Changes to an antibody Fv against a bacterial nuclease

The target is a nuclease from Alphaproteobacteria, possibly a single domain of the full protein. The site spans strands and loops rich in arginine.

Target sequence: MNLALALLAALSLTVTDGDTVRLGDERIRLIGVDTPEVRRPKCKAEKMLGDRATIYVKARLATAKDVQINRDGVDRYGRTLAHVVLDGEDLGKALIDAGLGMEYYGGRRGWKWC

Starting Fv: VH: QVQLVQSGAEVKKPGSSVKVSCKASGGDFTDYDYSWVRQAPGQGLEWMGWISPREDVTNYAQKFQGRVIITADESSNTAYMELNSLKSEDTAVYYCAKEVMERDSGRPFPFIKYFDIWGQGTMVTVSS VL: DIVLTQTPLSLPVSLGDQASISCRSSQSLVELGNDNNLHWYLQKPGQSPKLLIYKVSNRASGVPDRFSGSGSGTDFTLKISRVEAEDLGVYFCSQSDYKGRFTFGAGTKLELK

The two are predicted to dock like this:
Amino acid sequence: MNLALALLAALSLTVTDGDTVRLGDERIRLIGVDTPEVRRPKCKAEKMLGDRATIYVKARLATAKDVQINRDGVDRYGRTLAHVVLDGEDLGKALIDAGLGMEYYGGRRGWKWC
Amino acid sequence: QVQLVQSGAEVKKPGSSVKVSCKASGGDFTDYDYSWVRQAPGQGLEWMGWISPREDVTNYAQKFQGRVIITADESSNTAYMELNSLKSEDTAVYYCAKEVMERDSGRPFPFIKYFDIWGQGTMVTVSS
Amino acid sequence: DIVLTQTPLSLPVSLGDQASISCRSSQSLVELGNDNNLHWYLQKPGQSPKLLIYKVSNRASGVPDRFSGSGSGTDFTLKISRVEAEDLGVYFCSQSDYKGRFTFGAGTKLELK
């Protein structure tokens, strides 16, 4: 593993919300997780939880020493579908374990943030 | 159950524009993507484009690129299709339809997509 | 750029007949996903299209078991084992590509002789 490349990837990633990050012009949608909406929340509770998920992802990226982006397709919206692995831990799973997201692989959502 | 109710029939002159509305009820508007499909009299179905209100993304069929504008208003749970520079060939019934996205059990994307709920249709007549 | 070719375009029947409608894709649909991305709609006279069969062979809610779908790759078939009056109308096959763009077959009109 090239540590310099891993550190540059972590520093180059920006966070849109809990389940979406950017690497330059590349929008990366995390596989396996859905987090609450921050741009158009349906209620204050959704906004608060979505902001917490966003902050969590920012914090995790800021402290990660190793970042792997395992790309697996592109969705109809032009987002790269990927697992983002931080120090050996899948970020989507970390979000779910922290109570900031729900397991999700597309389709109908079986939960509500409000 | 989601229901889609469209605006009423319109009679237009060539060169003008039409904007058809599609109000969704009985579900969460931003949970779904919506397509517009038209059907000229005696003809088949022609997909025009879709919008994702959640993702703020549209995609237009190549034939309509530059003439169609599809938008959504989350506050009213309404999708819109605007067709500009109308010609007599644009005389058709215009449908909105709700997409269903099925999980690919072995893959997260791409999803299988089809239309489970259709609006009642809006007749647009373009006459000289 | 997928083209769906339906045959026949017109299918005259007597009530009680078996009916068979073909949809051929210009490209293999199996390569586009894990499940076949081919669906069927029925448009009865004066009505909106309604979902009939999804993912090749699954009947939509309320669709009687006389309707069946089959096929794979490029060749797909819709069968009606015993045509009833409420089955008359135009049948369309449909698919979507990886960007979610949709195409329809030209339609098959099921009508009385």

Structures and binding outcomes here are all computed, and none is measured at the bench. Binder residues are marked VH or VL, and numbering is sequential along each chain.

The first mutant is VH Asp31Thr, in CDR-H1, where the aspartate forms a salt bridge with target Lys42. In the prediction, it looks like a step backward. The complex cannot be placed reliably, so loss of the charge pair is only a plausible cause.

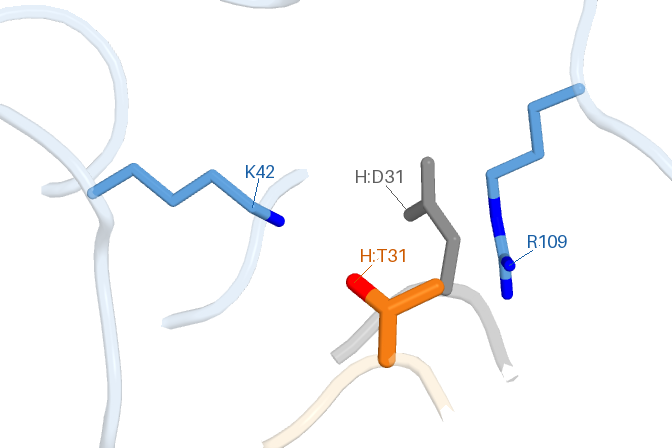
VH Asp31Thr with target Lys42 and Arg109, the old side chain in gray, the new in orange and target residues in blue. The close-ups each come from a single predicted structure, whose polar contacts are dashed; the text follows the consensus of the predictions, so the two can differ.

VH Glu55Asp shortens a CDR-H2 acid that pairs with target Arg27 and Arg79 and lies against Tyr77. On this prediction, the change would make binding far weaker. No trustworthy arrangement emerges. Since the charge is retained, reach probably matters here.

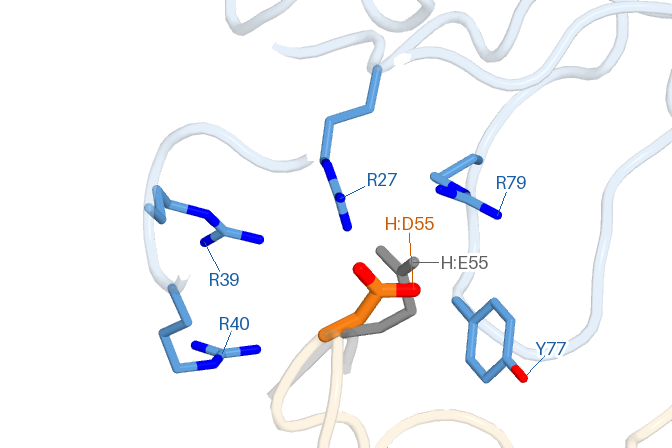
VH Glu55Asp, laid onto the earlier pose, with target Arg27, Tyr77 and Arg79.

VH Arg103Asp reverses the charge of a CDR-H3 residue resting on target Tyr105. Predicted affinity after the change: improved, and this mutant becomes the incumbent. The aspartate only grazes target Gly107, but VH Phe109 gains contact with target Tyr104 and a backbone hydrogen bond with Tyr105. Removing a positive charge near a basic target loop may let CDR-H3 settle closer.

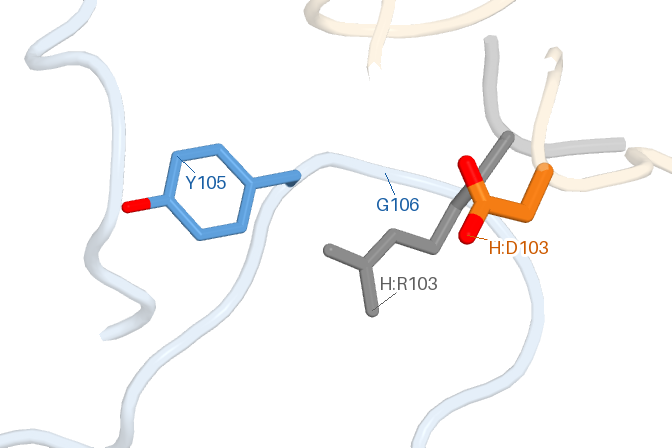
VH Arg103Asp with target Tyr105 and Gly106.

VH Pro108Tyr replaces a CDR-H3 proline that sits against target Ile31. Here is what it does to this binder: it leaves predicted affinity about level, so proline stays. The tyrosine keeps target Ile31 and adds Asp72 and Tyr105, while VH Met101 loses contact with target Gly106. The gains and the loss may cancel.

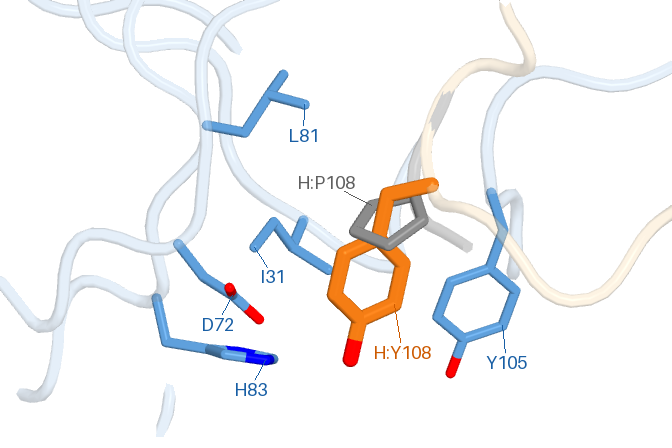
VH Pro108Tyr with target Ile31, Asp72 and Tyr105.

VH Pro108Asp puts an acid in place of the same proline beside target Ile31. The computed verdict: strongly destabilizing for binding. The bound geometry is uncertain, but a hydrophobic spot that accepts proline or tyrosine plausibly resists burying a charge.

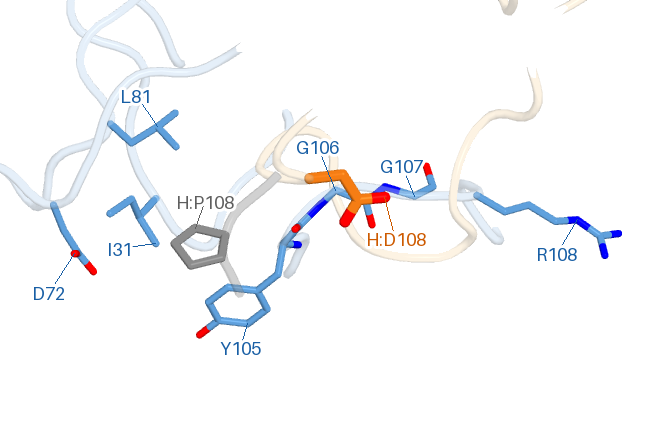
VH Pro108Asp, laid onto the earlier pose, with target Ile31, Asp72, Leu81 and Tyr105.

VH Asp28Trp enlarges a CDR-H1 residue that touches target Lys42. The mutant is expected to bind about as well as the incumbent and is not kept. Tryptophan lies against the same lysine, suggesting that this position does not depend on charge.

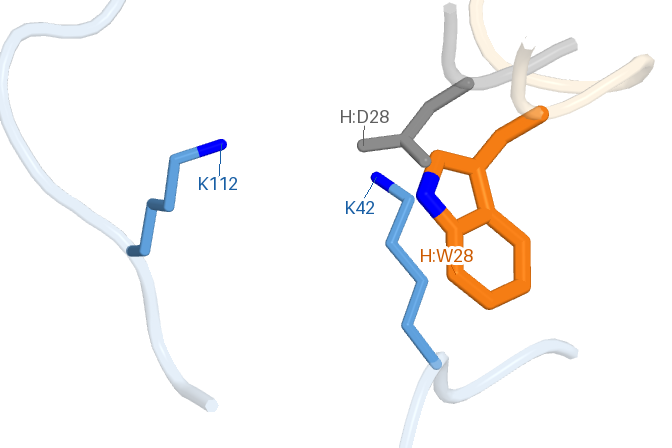
VH Asp28Trp with target Lys42 and Lys112.

VL Tyr98Ser trims a CDR-L3 residue with no consistent target contact. As modelled, the mutant looks like an improvement, and it becomes the incumbent. Serine makes no lasting contact either, so the contacts do not explain the gain.

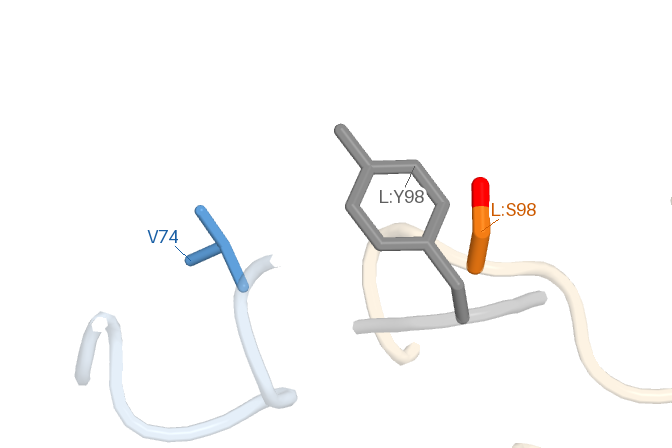
VL Tyr98Ser with target Val74.

VH Phe109Ile alters a CDR-H3 residue nestled among target Arg29, Leu81, Tyr104 and Gly106, its backbone hydrogen-bonded to that of Tyr105. On this prediction, binding would be weaker. Isoleucine manages only a glancing contact with target Leu81. Hydrophobicity alone seems insufficient, and the broad, flat ring is probably what spans this patch.

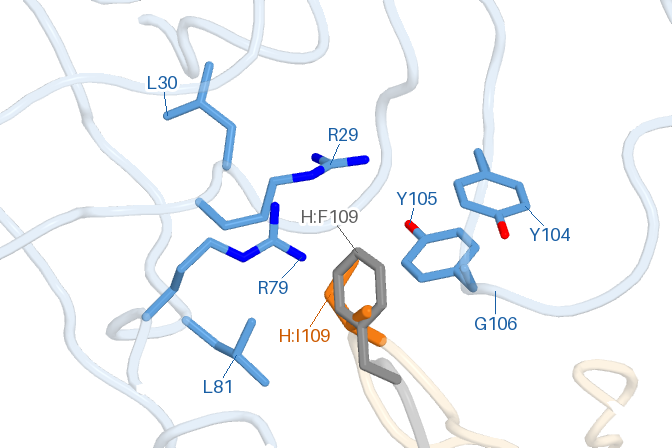
VH Phe109Ile with target Arg29, Leu81, Tyr104 and Tyr105.

VH Asp104Asn neutralizes a CDR-H3 residue that has no regular partner on the target. Predicted affinity after the change: essentially unchanged, and aspartate stays. The asparagine finds no partner either, which fits the small effect.

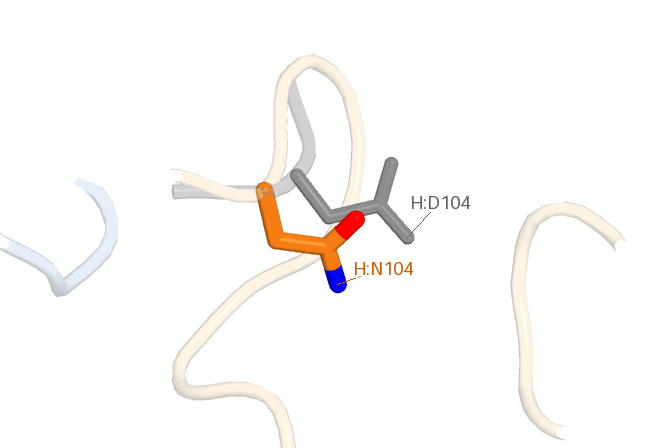
VH Asp104Asn, with no target residue near enough to draw.

VH Arg54Tyr replaces a CDR-H2 arginine that forms a salt bridge with target Glu37 and a backbone hydrogen bond to Arg40, while lying near the like charges of Lys42 and Arg109. What this does to the binder is lower its predicted affinity. Tyrosine hydrogen-bonds to target Glu37, probably a poor substitute for the charge pair even with the repulsion relieved.

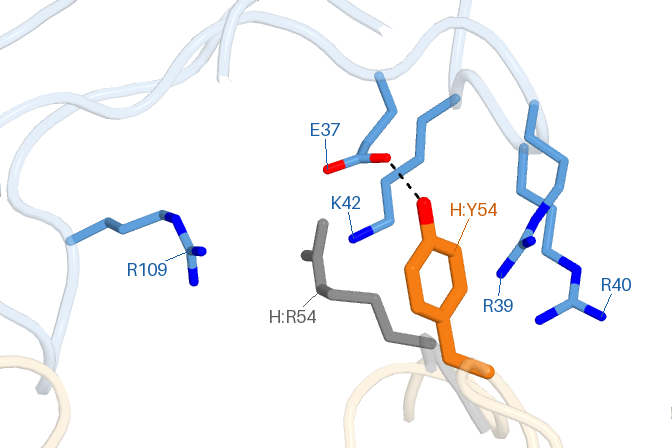
VH Arg54Tyr with target Glu37, Arg40, Lys42 and Arg109.

VH Phe109Asn puts a small polar amide where the ring meets target Arg29, Leu81, Tyr104 and Gly106. The computed verdict: strongly destabilizing for binding. Asparagine holds no persistent contact, and a backbone hydrogen bond gained between VL Gly100 and target Arg76 does not compensate. Taken with isoleucine, this suggests that both shape and nonpolar surface count.

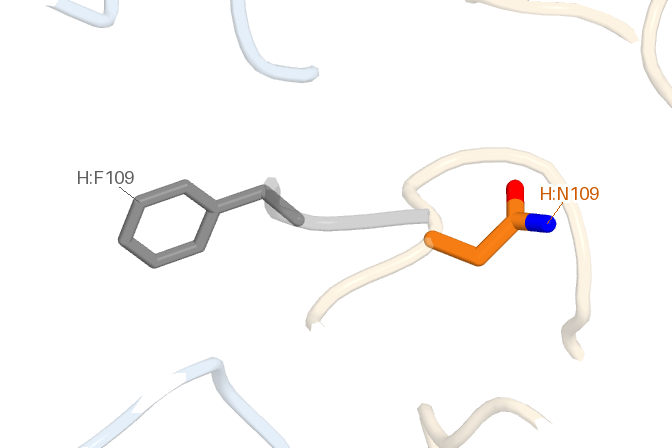
VH Phe109Asn, the old binder laid onto the new pose, with no target residue near enough to draw.

VH Arg54Glu reverses the charge that pairs with target Glu37. The change is predicted to render the binder less potent at binding than the incumbent. Glutamate makes backbone hydrogen bonds to target Arg39 and Arg40 but sets its negative charge beside Glu37. However basic the wider site, this one acid appears to set the local preference.

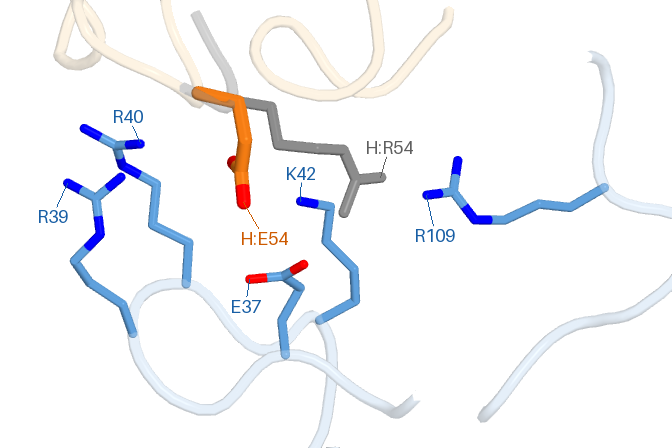
VH Arg54Glu with target Glu37, Arg39 and Arg40.

VH Asp103Phe/Pro110Leu/Phe111Asp changes three CDR-H3 positions. Beforehand, the aspartate skims target Tyr105 through Arg108, the proline brushes Tyr105, and the phenylalanine has no stable contact. In the prediction, the mutant looks like an improvement, and all three changes enter the incumbent. VH Phe103 now rests on target Tyr105 and Gly106, while VH Leu110 lightly meets target Val74, Asp75 and Leu81. VH Asp111 lies against target Gly106 and hydrogen-bonds to the Gly107 backbone, and VH Pro108 gains target Tyr105. Fuller coverage of this loop, whose glycines leave the backbone accessible, may explain the gain, but no single change can be credited.

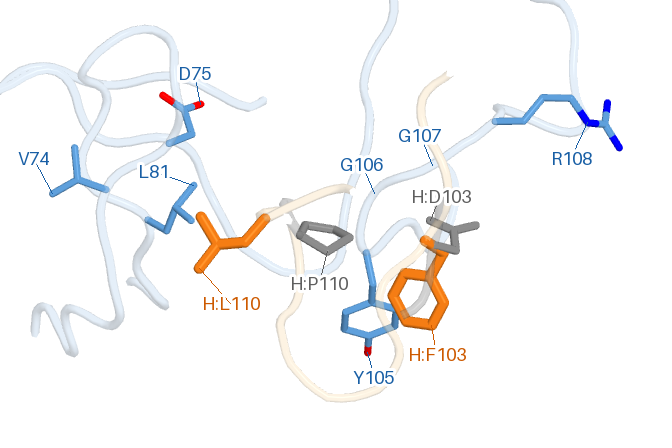
VH Asp103Phe and Pro110Leu with target Val74, Asp75, Leu81, Tyr105 and Gly106.

VH Glu55Ile removes the acid that now touches target Tyr77 and pairs with Arg79. On this prediction, it would make binding weaker. Isoleucine keeps the tyrosine contact but cannot form the salt bridge. Together with the aspartate result, this implies a need for both charge and length.

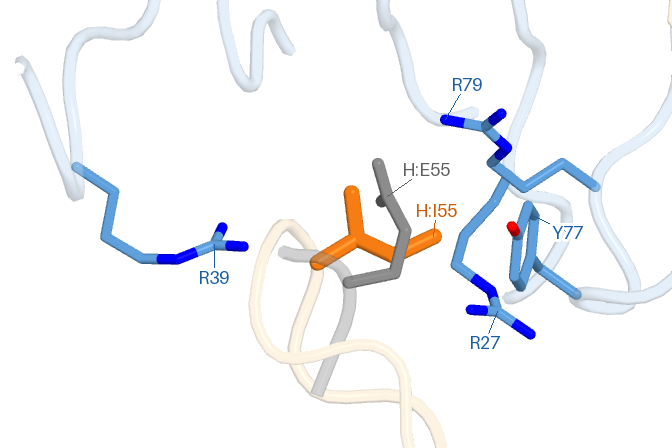
VH Glu55Ile with target Arg27, Tyr77 and Arg79.

VH Asp104Asn returns in the remodelled CDR-H3, where the aspartate still lacks a consistent contact. Predicted affinity after the change: improved, making this the incumbent. Asparagine does not engage the target either. VH Leu110 settles against target Asp75, while VH Phe103 and Phe109 lose target Gly106 and VH Pro108 loses target Tyr105. These shifts do not clearly explain the gain, but a change that was neutral earlier apparently depends on its neighbours.

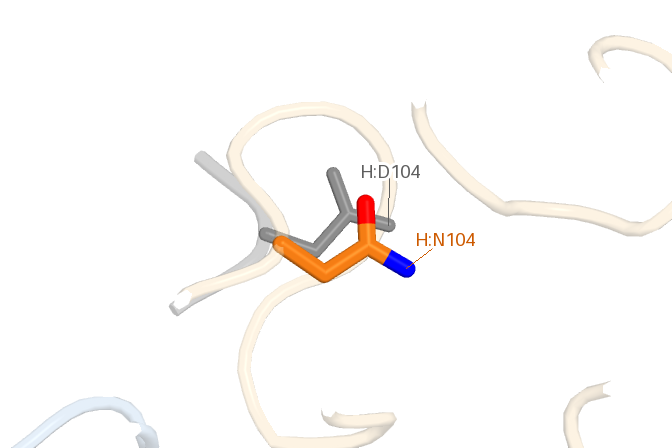
VH Asp104Asn, with no target residue within drawing range.

VH Glu102Lys/VH Asp116Val/VL Phe102Pro alters both CDR3 loops. The glutamate grazes target Gly107, the aspartate has no regular contact, and the phenylalanine just reaches target Arg76. Here is what the combination does: it sharply lowers predicted affinity. No dependable complex results. The changes may disturb loop shape or VH–VL pairing, though their effects cannot be separated.

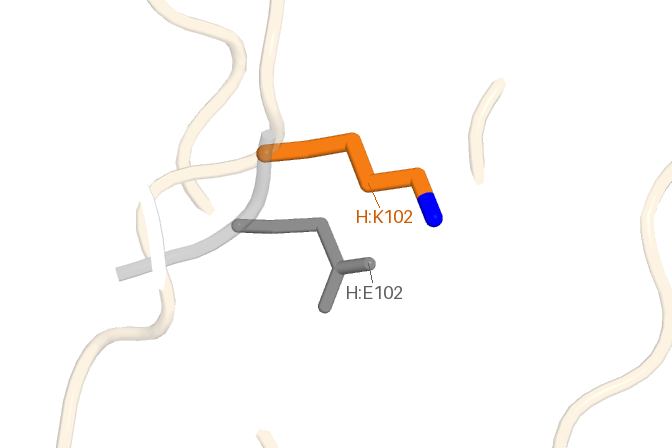
VH Glu102Lys, with no target residue near enough to draw.

VH Ser52Lys lengthens a small CDR-H2 residue tucked against target Tyr77. The computed verdict: strongly destabilizing for binding. The placement is unreliable, but lysine probably crowds the tyrosine and brings positive charge to an arginine-rich surface.

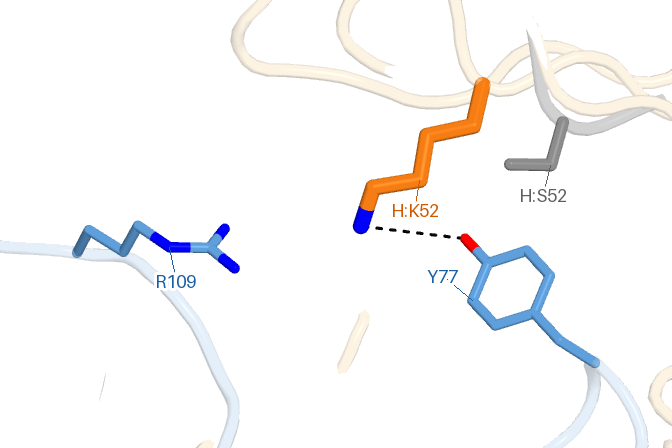
VH Ser52Lys with target Tyr77 and Arg109.

The best design carries VH Arg103Phe/Asp104Asn/Pro110Leu/Phe111Asp and VL Tyr98Ser. It is predicted to bind far better than the starting Fv, with a confidently modelled interface.

Final Fv: VH: QVQLVQSGAEVKKPGSSVKVSCKASGGDFTDYDYSWVRQAPGQGLEWMGWISPREDVTNYAQKFQGRVIITADESSNTAYMELNSLKSEDTAVYYCAKEVMEFNSGRPFLDIKYFDIWGQGTMVTVSS VL: DIVLTQTPLSLPVSLGDQASISCRSSQSLVELGNDNNLHWYLQKPGQSPKLLIYKVSNRASGVPDRFSGSGSGTDFTLKISRVEAEDLGVYFCSQSDSKGRFTFGAGTKLELK

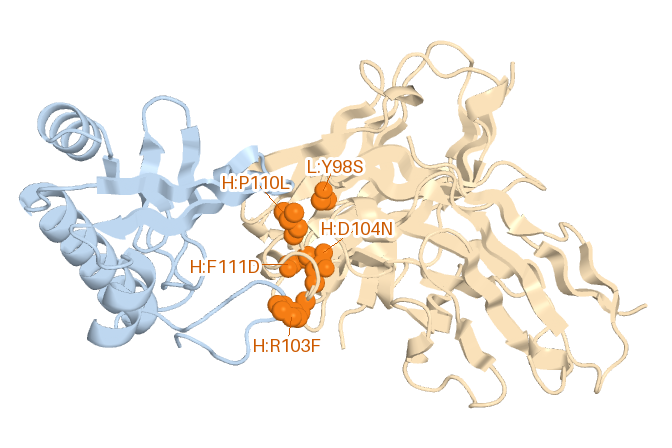
The final complex, with the target pale blue, the binder pale orange and side chains that differ from the start as orange spheres.

Against this target, the predictions favor acids facing the basic residues: VH Asp31 at target Lys42, VH Asp33 and Glu99 at target Arg76, VH Asp56 and Glu74 at target Arg40, and the longer acid VH Glu55 at target Arg79. Of these, only positions 31 and 55 are tested. VH Arg54 is best left positive to meet target Glu37, and VH Ser52 small where it joins VH Trp50 and Val57 around target Tyr77.

In CDR-H3, they favor an aromatic ring at VH 109 and an uncharged ring at VH 108. VH Phe103, Leu110 and Asp111 help as a set, with VH Asn104 helping in their company, and VL Ser98 helps without a direct contact. The predictions argue against shortening or neutralizing VH Glu55, dropping the charge at VH 31, putting an acid beside target Ile31 or Glu37, shrinking VH Phe109, or pressing a long cation against target Tyr77.